Engineer: The target is a DUF2283 domain-containing protein.

Target sequence: MKFEYDKTVDAGYIYVADDIAEGEAVKTIQLNDNIILDFDKNGKLLGIEILDASKVLNKNVLLQSE

Starting antibody Fv: VH: QVQLVQSGAEVKKPGSSVKVSCRASGGNFRNAIISWVRQAPGQGLEWMGGIFVSNGKTHYAQKFQGRVTITADASTSTAYMELSSLRSEDTAVYYCARRPESKIGNLRSLALLLEYWGQGTLVTVSS VL: AIRMTQSPSSVSASVGDRVTITCRASQSIYSFLAWYQQKPGKAPKLLIYSAKRLQSGVPSRFSGSGSGTDFTLTISSLQPEDFATYYCQQGLSYVWTFGPGTKVDIK

Structure prediction before any mutation:
């Protein structure tokens, strides 16, 4: 699994699928203020968005992805 | 810095078509989602449709389905909106708008935002 | 499509007033709600995304709250430059929909 961090918006993304096409995430569920799950049209989990990532993830995780 | 510059104002007759251009500079145009939003005089904002530049996929508001065509040309960093069978109620300012730049192209929370806006193009439909 | 409503349709207020605008969605949109400010003759400007997150460069007197179907934009102390029309927008569906707008006028 791959993790990316964008510090300009303080958001992270955990890729469950190796490759996600634009517009493939058609069903989205928000678990809480910081965790969003993206699914394809068949209900398969594509990835996990993490908002306010610097406040909810360990600094070592964020630095690794930079 | 992303900037969107639209083509100039147009006066059209009922039944004709109009094609408005939106030229982008700055940012990564291939990763853009370009939306078209119109505003009739004294009215609110109305989304017409949009295009994912990376793969050419389009979505249209049901009201405009069959009359609107949205395209993009990555080689010129330009998006286009064509509206056909014009009526007087199509008189409006037409905006192009674009999602935020992000290193992460799959951020659903940002994909549907309209951070950058063109200056608007007035289209007047009169006999 | 997800219908968005706003109230009030307009408000008259003085500089320094606290102004509250509400937005309601026809179904849950979680926190996928954006607020835009538009001044006459200008393109809209993104103020708030994800219901409560301020866009870069937006003054801290603006705040957003809510989740699900009910959302609020608050201006804690109205400034002269804040007289504008404010629109909410749902960000869950690829069929973008805006609220009808709330005009904030000088009293």
């Amino acid at each position: 699994m791959k993790f990316e961090y964008d510090k300009t918006v303080d958001a992270g993304y955990i890729y469950v699928a190796d490759d996600i096409a634009e517009g493939e995430a058609v069903k989205t569920i928000q678990l809480n203020d910081n965790i969003i799950l993206d699914f394809d049209k068949n209900g398969k989990l594509l990835g996990i968005e993490i908002l306010d990532a610097s406040k909810v993830l360990n600094k070592n995780v964020l630095l690794q992805s930079e | 810095q992303v900037q969107l510059v639209q083509s100039g104002a147009e006066v059209k007759k009922p039944g004709s078509s109009v094609k408005v251009s939106c030229r982008a500079s700055g940012g990564n145009f291939r990763n853009a989602i370009i939306s078209w939003v119109r505003q009739a005089p004294g009215q609110g904002l109305e989304w017409m449709g949009g295009i994912f530049v990376s793969n050419g996929k389009t979505h249209y508001a049901q009201k405009f389905q069959g009359r609107v065509t949205i395209t993009a040309d990555a080689s010129t960093s330009t998006a286009y909106m064509e509206l056909s069978s014009l009526r007087s109620e199509d008189t409006a300012v037409y905006y192009c708008a674009r999602r935020p730049e992000s290193k992460i192209g799959n951020l659903r929370s940002l994909a549907l935002l309209l951070e950058y806006w063109g200056q608007g193009t007035l289209v007047t439909v009169s006999s | 499509a997800i219908r968005m409503t706003q109230s009030p349709s307009s408000v008259s207020a003085s500089v320094g007033d606290r102004v509250t605008i509400t937005c309601r969605a026809s179904q849950s949109i979680y926190s996928f709600l954006a607020w835009y400010q538009q001044k006459p003759g200008k393109a809209p400007k993104l103020l708030i995304y994800s219901a409560k997150r301020l866009q870069s460069g937006v003054p801290s007197r603006f705040s957003g709250s809510g989740s699900g179907t009910d959302f609020t934009l608050t201006i804690s102390s109205l400034q002269p430059e804040d007289f504008a029309t404010y629109y909410c927008q749902q960000g869950l569906s690829y069929v973008w929909t805006f609220g009808p707008g709330t005009k904030v006028d000088i009293k």

Analyst: Every structure and change in binding here is predicted, not measured.

Engineer: Numbering sequentially along the antibody's heavy (H:) and light (L:) chains, how would you characterise the effect of H:L107I + H:S109R?

Analyst: Unfavourable: predicted binding suffers. In CDR-H3, H:Leu107 rests against target Ala11, Tyr13 and Glu49, while isoleucine reaches only Ala11. H:Arg109 meets target Ile36 and Leu51 but gives up serine's side-chain hydrogen bond to Glu49. Either loss could matter.

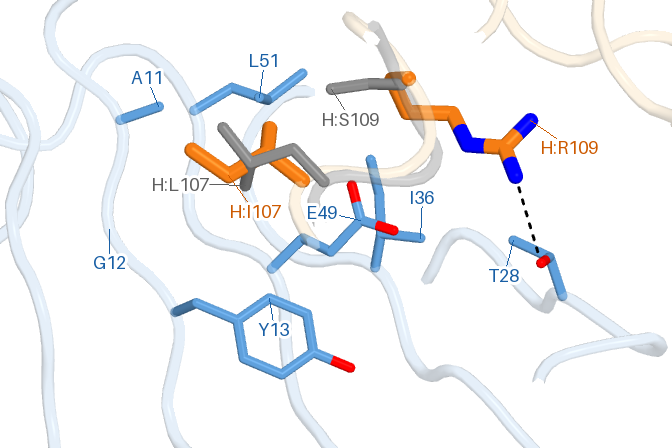
H:L107I + H:S109R near target Ala11, Tyr13 and Glu49, with old side chains gray, new ones orange and target residues blue. The close-ups each come from a single predicted structure, whose polar contacts are dashed; the discussion ignores those that don't recur across predictions.

Engineer: What would you anticipate from H:N106Q?

Analyst: Essentially no predicted change. Glutamine keeps this CDR-H3 position against target Tyr13 and Ile20, adding Tyr15 and a hydrogen bond to Ile20's backbone. Losing the salt bridge from L:Lys52 to target Asp33 may offset that.

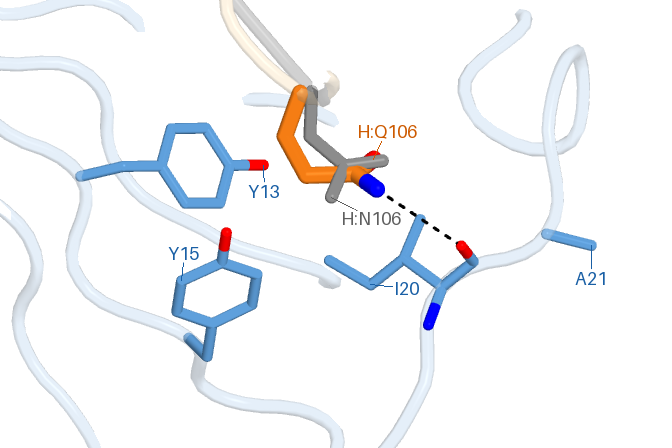
H:N106Q beside target Tyr13, Tyr15 and Ile20.

Engineer: True or false: H:L110H changes binding very little.

Analyst: True, as modelled. Leucine and histidine both lie against target Val9, suggesting some tolerance at this CDR-H3 position.

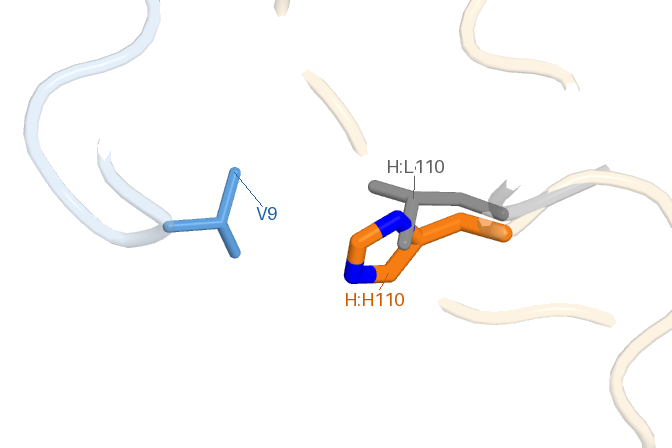
H:L110H beside target Val9.

Engineer: Is H:L107Y worth synthesizing for tighter binding?

Analyst: No, it is predicted to bind worse. Tyrosine hydrogen-bonds to the backbone of target Ala11 and Gly12 but loses leucine's contact with Glu49. Fit against these strands may matter more than extra hydrogen bonds.

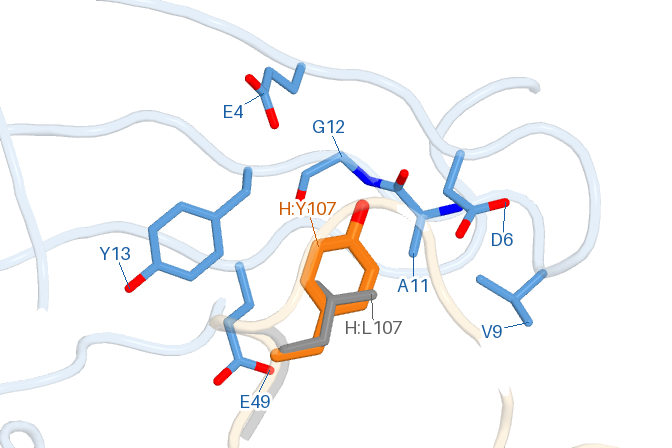
H:L107Y among target Ala11, Gly12, Tyr13 and Glu49.

Engineer: Characterise the effect of L:F32Y.

Analyst: Computed binding suffers. The CDR-L1 phenylalanine touches target Thr28 and Ile36, whereas tyrosine keeps only Ile36. Accommodating the hydroxyl may shift the ring.

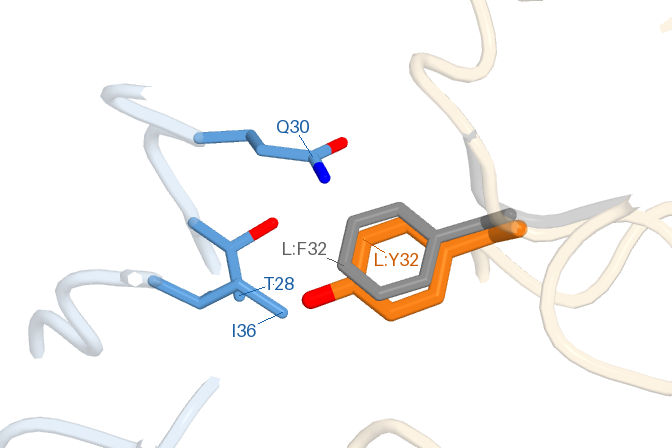
L:F32Y near target Thr28, Gln30 and Ile36.

Engineer: What would you expect from H:K57Y + L:S31P?

Analyst: A predicted decline. Proline has no amide hydrogen, which may explain why CDR-L1 loses its backbone hydrogen bond to target Gln30. In CDR-H2, tyrosine also drops lysine's glancing contact with target Glu22 and Gly23, so the cause is uncertain.

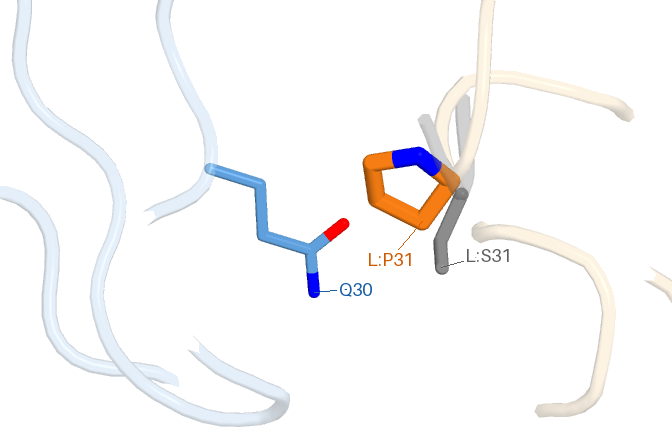
L:S31P beside target Gln30.

Engineer: True or false: H:K103Y + L:Y94T makes little difference.

Analyst: False; modelled binding deteriorates. H:Tyr103 preserves lysine's hydrogen bonds to target Tyr5 and Asp6 and also reaches Glu4. However, the smaller threonine in CDR-L3 loses target Gly23, and H:Ile104 loses target Gly12.

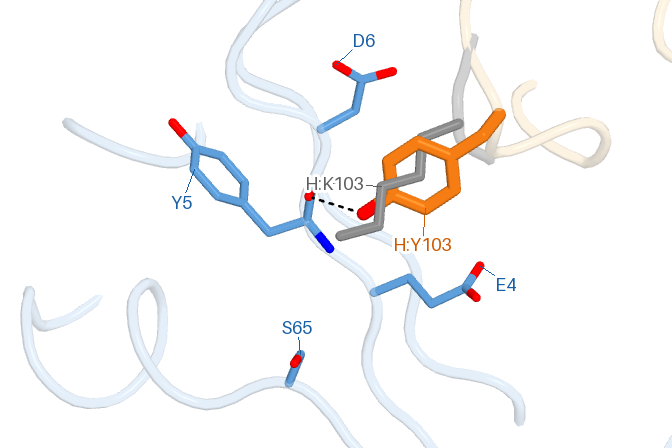
H:K103Y along target Glu4, Tyr5 and Asp6.

Engineer: Is H:F52R + H:K103R worth making?

Analyst: Probably not; predicted binding looks unchanged. In CDR-H2, H:Arg52 gains a salt bridge to target Glu22 but loses phenylalanine's contact with Gly23. H:Arg103 keeps the hydrogen bonds to target Tyr5 and Asp6 while no longer packing against Tyr5. These changes may cancel.

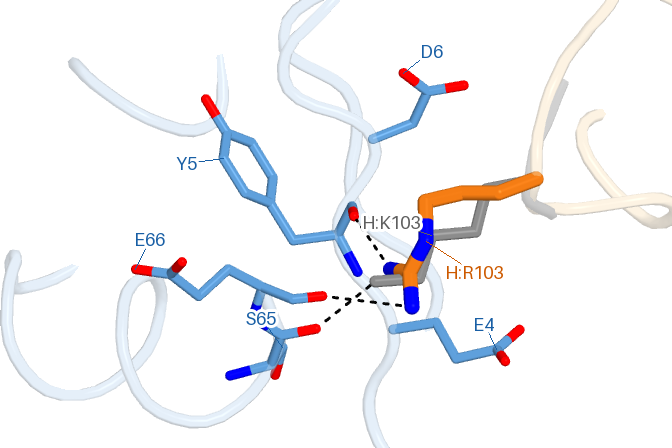
H:K103R near target Glu4, Tyr5 and Asp6.

Engineer: Still on the starting sequence, characterise H:N106Q + H:A111Y.

Analyst: Favourable: predicted binding improves, and this design becomes the parent sequence. Glutamine again reaches target Tyr15 and the Ile20 backbone. Where alanine had no stable contact, H:Tyr111 hydrogen-bonds to target Asp6. Since glutamine alone is neutral, the tyrosine probably makes the difference, by itself or in partnership.

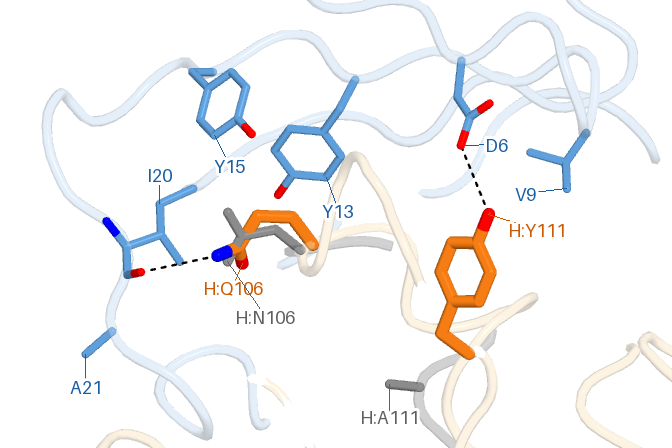
H:N106Q + H:A111Y with target Asp6, Tyr13, Tyr15 and Ile20.

Engineer: What do you anticipate from H:K103D + H:Q106I?

Analyst: A decline in computed binding. Both positions lose hydrogen bonds to the target backbone, at Tyr5 and Ile20 respectively, although isoleucine preserves glutamine's packing. Aspartate only grazes target Asp6, whose matching charge may repel it.

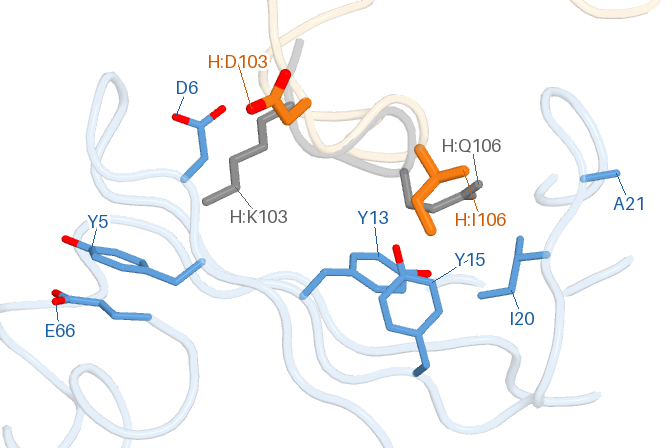
H:K103D + H:Q106I with target Tyr5, Asp6, Tyr15 and Ile20.

Engineer: True or false: H:I104E + H:L107W leaves binding much the same.

Analyst: False; it is predicted to deteriorate sharply. H:Ile104 spans target Glu4, Tyr5, Asp6 and Tyr13, while glutamate keeps only Glu4, bringing like charges together. Tryptophan touches more of the target than leucine, but its bulk may displace the loop, since H:Lys103 also loses contacts.

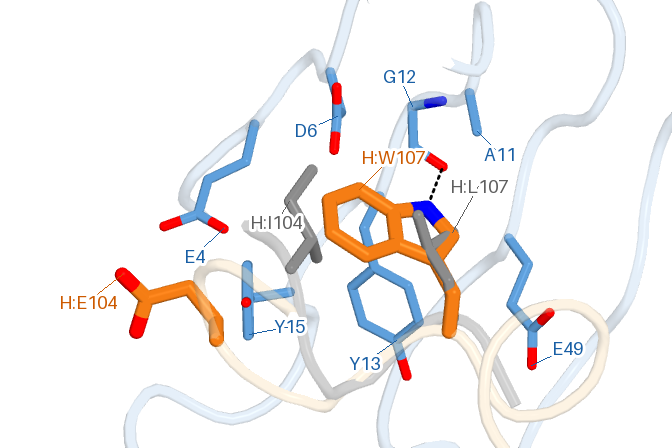
H:I104E + H:L107W near target Glu4, Tyr13 and Glu49.

Engineer: Would H:G105L be worth synthesizing?

Analyst: Likely yes: predicted binding improves, and the mutation joins the parent sequence. Glycine only skims target Glu22, whereas leucine settles against it. Even an acidic residue has methylene groups that a nonpolar side chain can cover.

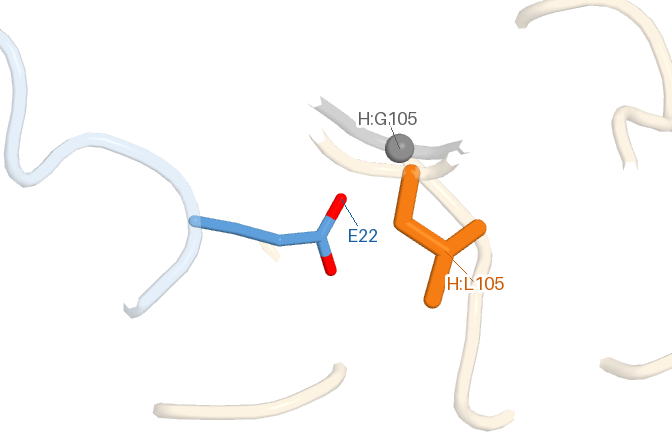
H:G105L beside target Glu22.

Engineer: How would you describe the effect of L:G91T + L:W96I?

Analyst: Favourable in the prediction, so both carry forward. Neither CDR-L3 position steadily touches the target before or after, so direct contacts do not explain it. The effect may be indirect: H:Tyr111 gains a hydrogen bond to target Gly23's backbone and L:Leu92 meets target Thr28, though other hydrogen bonds disappear.

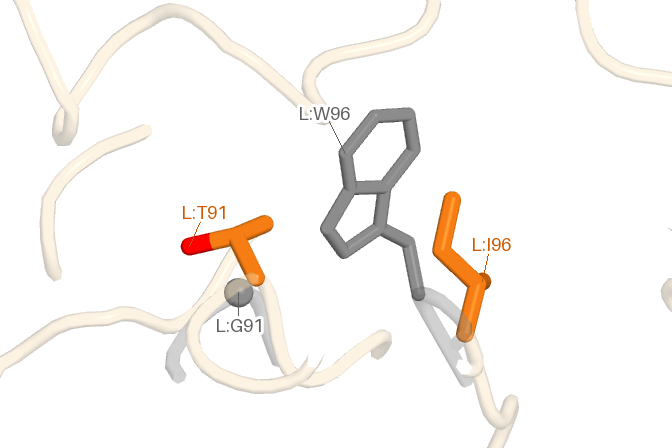
L:G91T + L:W96I, with no target residue near enough to draw.

Engineer: What would you expect from H:L107Y in this parent sequence?

Analyst: A large predicted decline. Tyrosine trades leucine's contact with target Tyr13 for Gly12, Ile50 and Leu51. H:Ser102 and H:Tyr111 lose their hydrogen bonds to target Asp6 and Gly23, suggesting that the ring disturbs the surrounding loop.

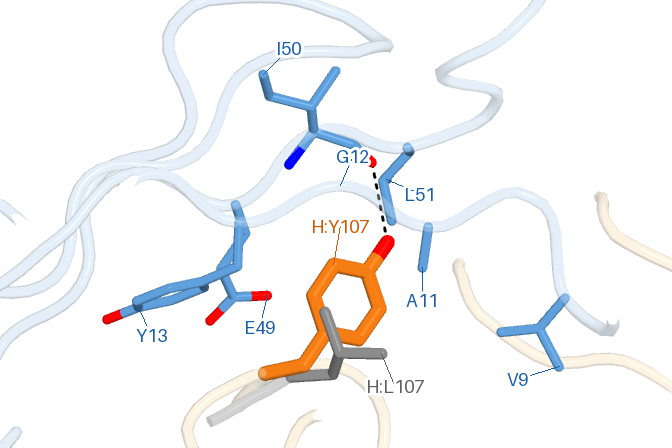
H:L107Y among target Tyr13, Glu49, Ile50 and Leu51.

Engineer: True or false: H:S102V + L:L92E hardly affects binding.

Analyst: False; modelled binding is far worse. Valine lacks the hydroxyl for serine's hydrogen bond to target Asp6, and glutamate retains little of leucine's packing against target Thr28. Their shares of the loss cannot be separated.

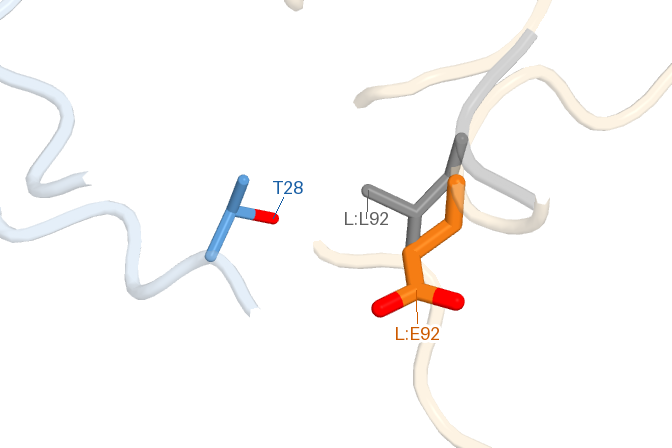
L:L92E beside target Thr28.

Engineer: Is H:I104L worth making for tighter binding?

Analyst: No, it is expected to bind worse. Leucine keeps target Glu4, Tyr5 and Asp6 but exchanges Tyr13 for Gly12, and neighbouring H:Leu105 leaves target Glu22. Isoleucine's shape seems to matter beyond its hydrophobicity.

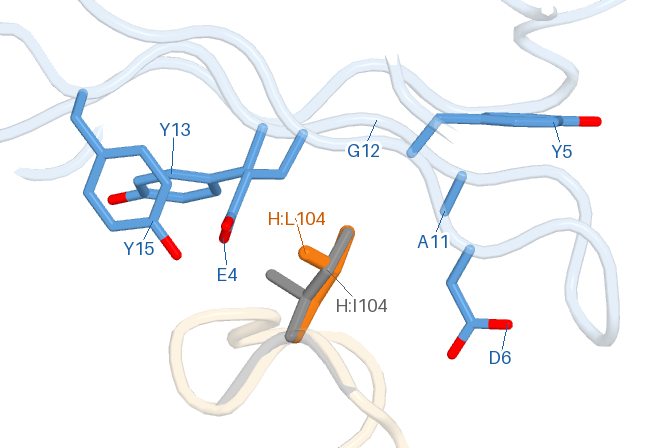
H:I104L near target Glu4, Asp6, Gly12 and Tyr13.

Engineer: Characterise H:S102N + L:F32K.

Analyst: Predicted binding suffers badly. Asparagine fails to keep serine's hydrogen bond to target Asp6, and lysine abandons the ring's contacts with target Thr28 and Ile36. The salt bridge from H:Arg99 to target Glu22 also goes, though H:Arg108 gains one to target Asp38.

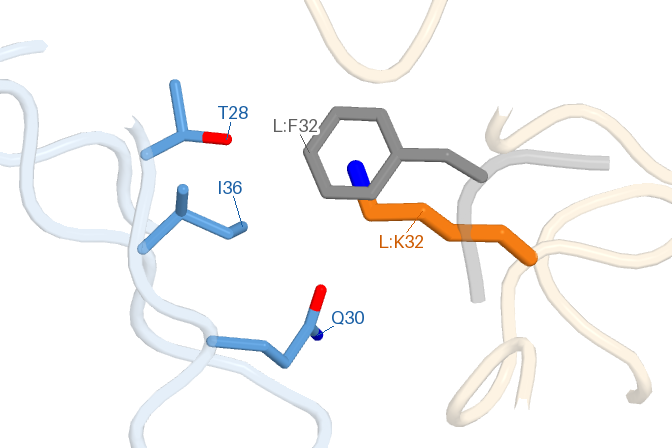
L:F32K near target Thr28, Gln30 and Ile36.

Engineer: What outcome would you anticipate for H:L107D + L:Y94F?

Analyst: A steep computed decline. Aspartate replaces leucine's packing with a negative charge near target Glu49, and H:Ser109 loses a hydrogen bond to that glutamate. Phenylalanine loses tyrosine's contacts with target Gly23 and Ala25, including a hydrogen bond to Ala25's backbone. Both mutations plausibly contribute.

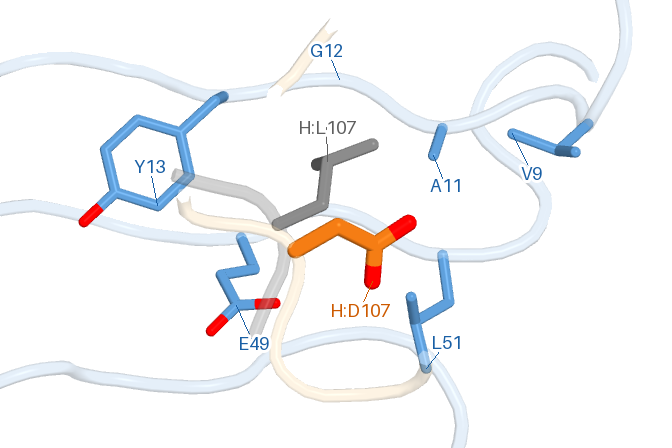
H:L107D among target Ala11, Tyr13 and Glu49.

Engineer: Which design comes out best overall?

Analyst: The one carrying H:G105L + H:N106Q + H:A111Y + L:G91T + L:W96I. It is predicted to bind far better than the start, with a confidently modelled interface.

Final sequence: VH: QVQLVQSGAEVKKPGSSVKVSCRASGGNFRNAIISWVRQAPGQGLEWMGGIFVSNGKTHYAQKFQGRVTITADASTSTAYMELSSLRSEDTAVYYCARRPESKILQLRSLYLLLEYWGQGTLVTVSS VL: AIRMTQSPSSVSASVGDRVTITCRASQSIYSFLAWYQQKPGKAPKLLIYSAKRLQSGVPSRFSGSGSGTDFTLTISSLQPEDFATYYCQQTLSYVITFGPGTKVDIK

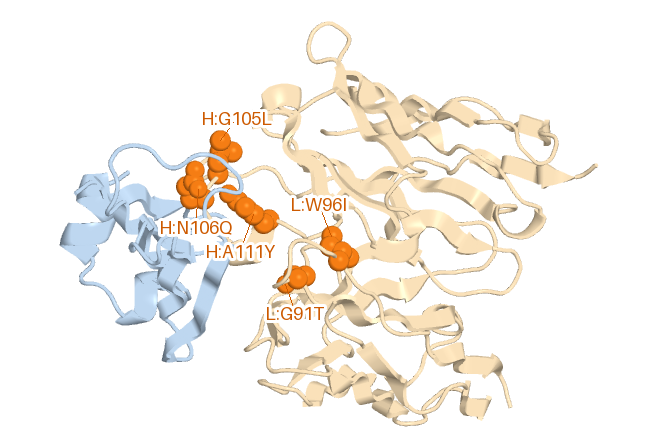
The final complex, with the target pale blue, the antibody pale orange and side chains differing from the start as orange spheres.

Engineer: What does this target want from a binder?

Analyst: The predictions favour a CDR-H3 that fits aliphatic side chains closely against the target's strands: H:Ile104 over Glu4, Tyr5, Asp6 and Tyr13, and H:Leu107 over Ala11, Tyr13 and Glu49. Small hydroxyl residues flank them, with H:Ser102 bonding to target Asp6 and H:Ser109 to target Glu49. The target's Glu22–Gly23 loop accepts larger partners, nonpolar H:Leu105 and hydrogen-bonding H:Tyr111, alongside the salt bridge from H:Arg99.

On the light chain, they favour the plain ring of L:Phe32 against target Thr28 and Ile36, L:Leu92 against Thr28, and L:Tyr94 bonding to Ala25, with L:Thr91 and L:Ile96 kept as a pair.

They disfavour reshaping H:Ile104 or H:Leu107, even when that adds contacts. Paired mutations also argue, less cleanly, against acidic side chains near target Glu4, Asp6 or Glu49, and against proline in place of L:Ser31.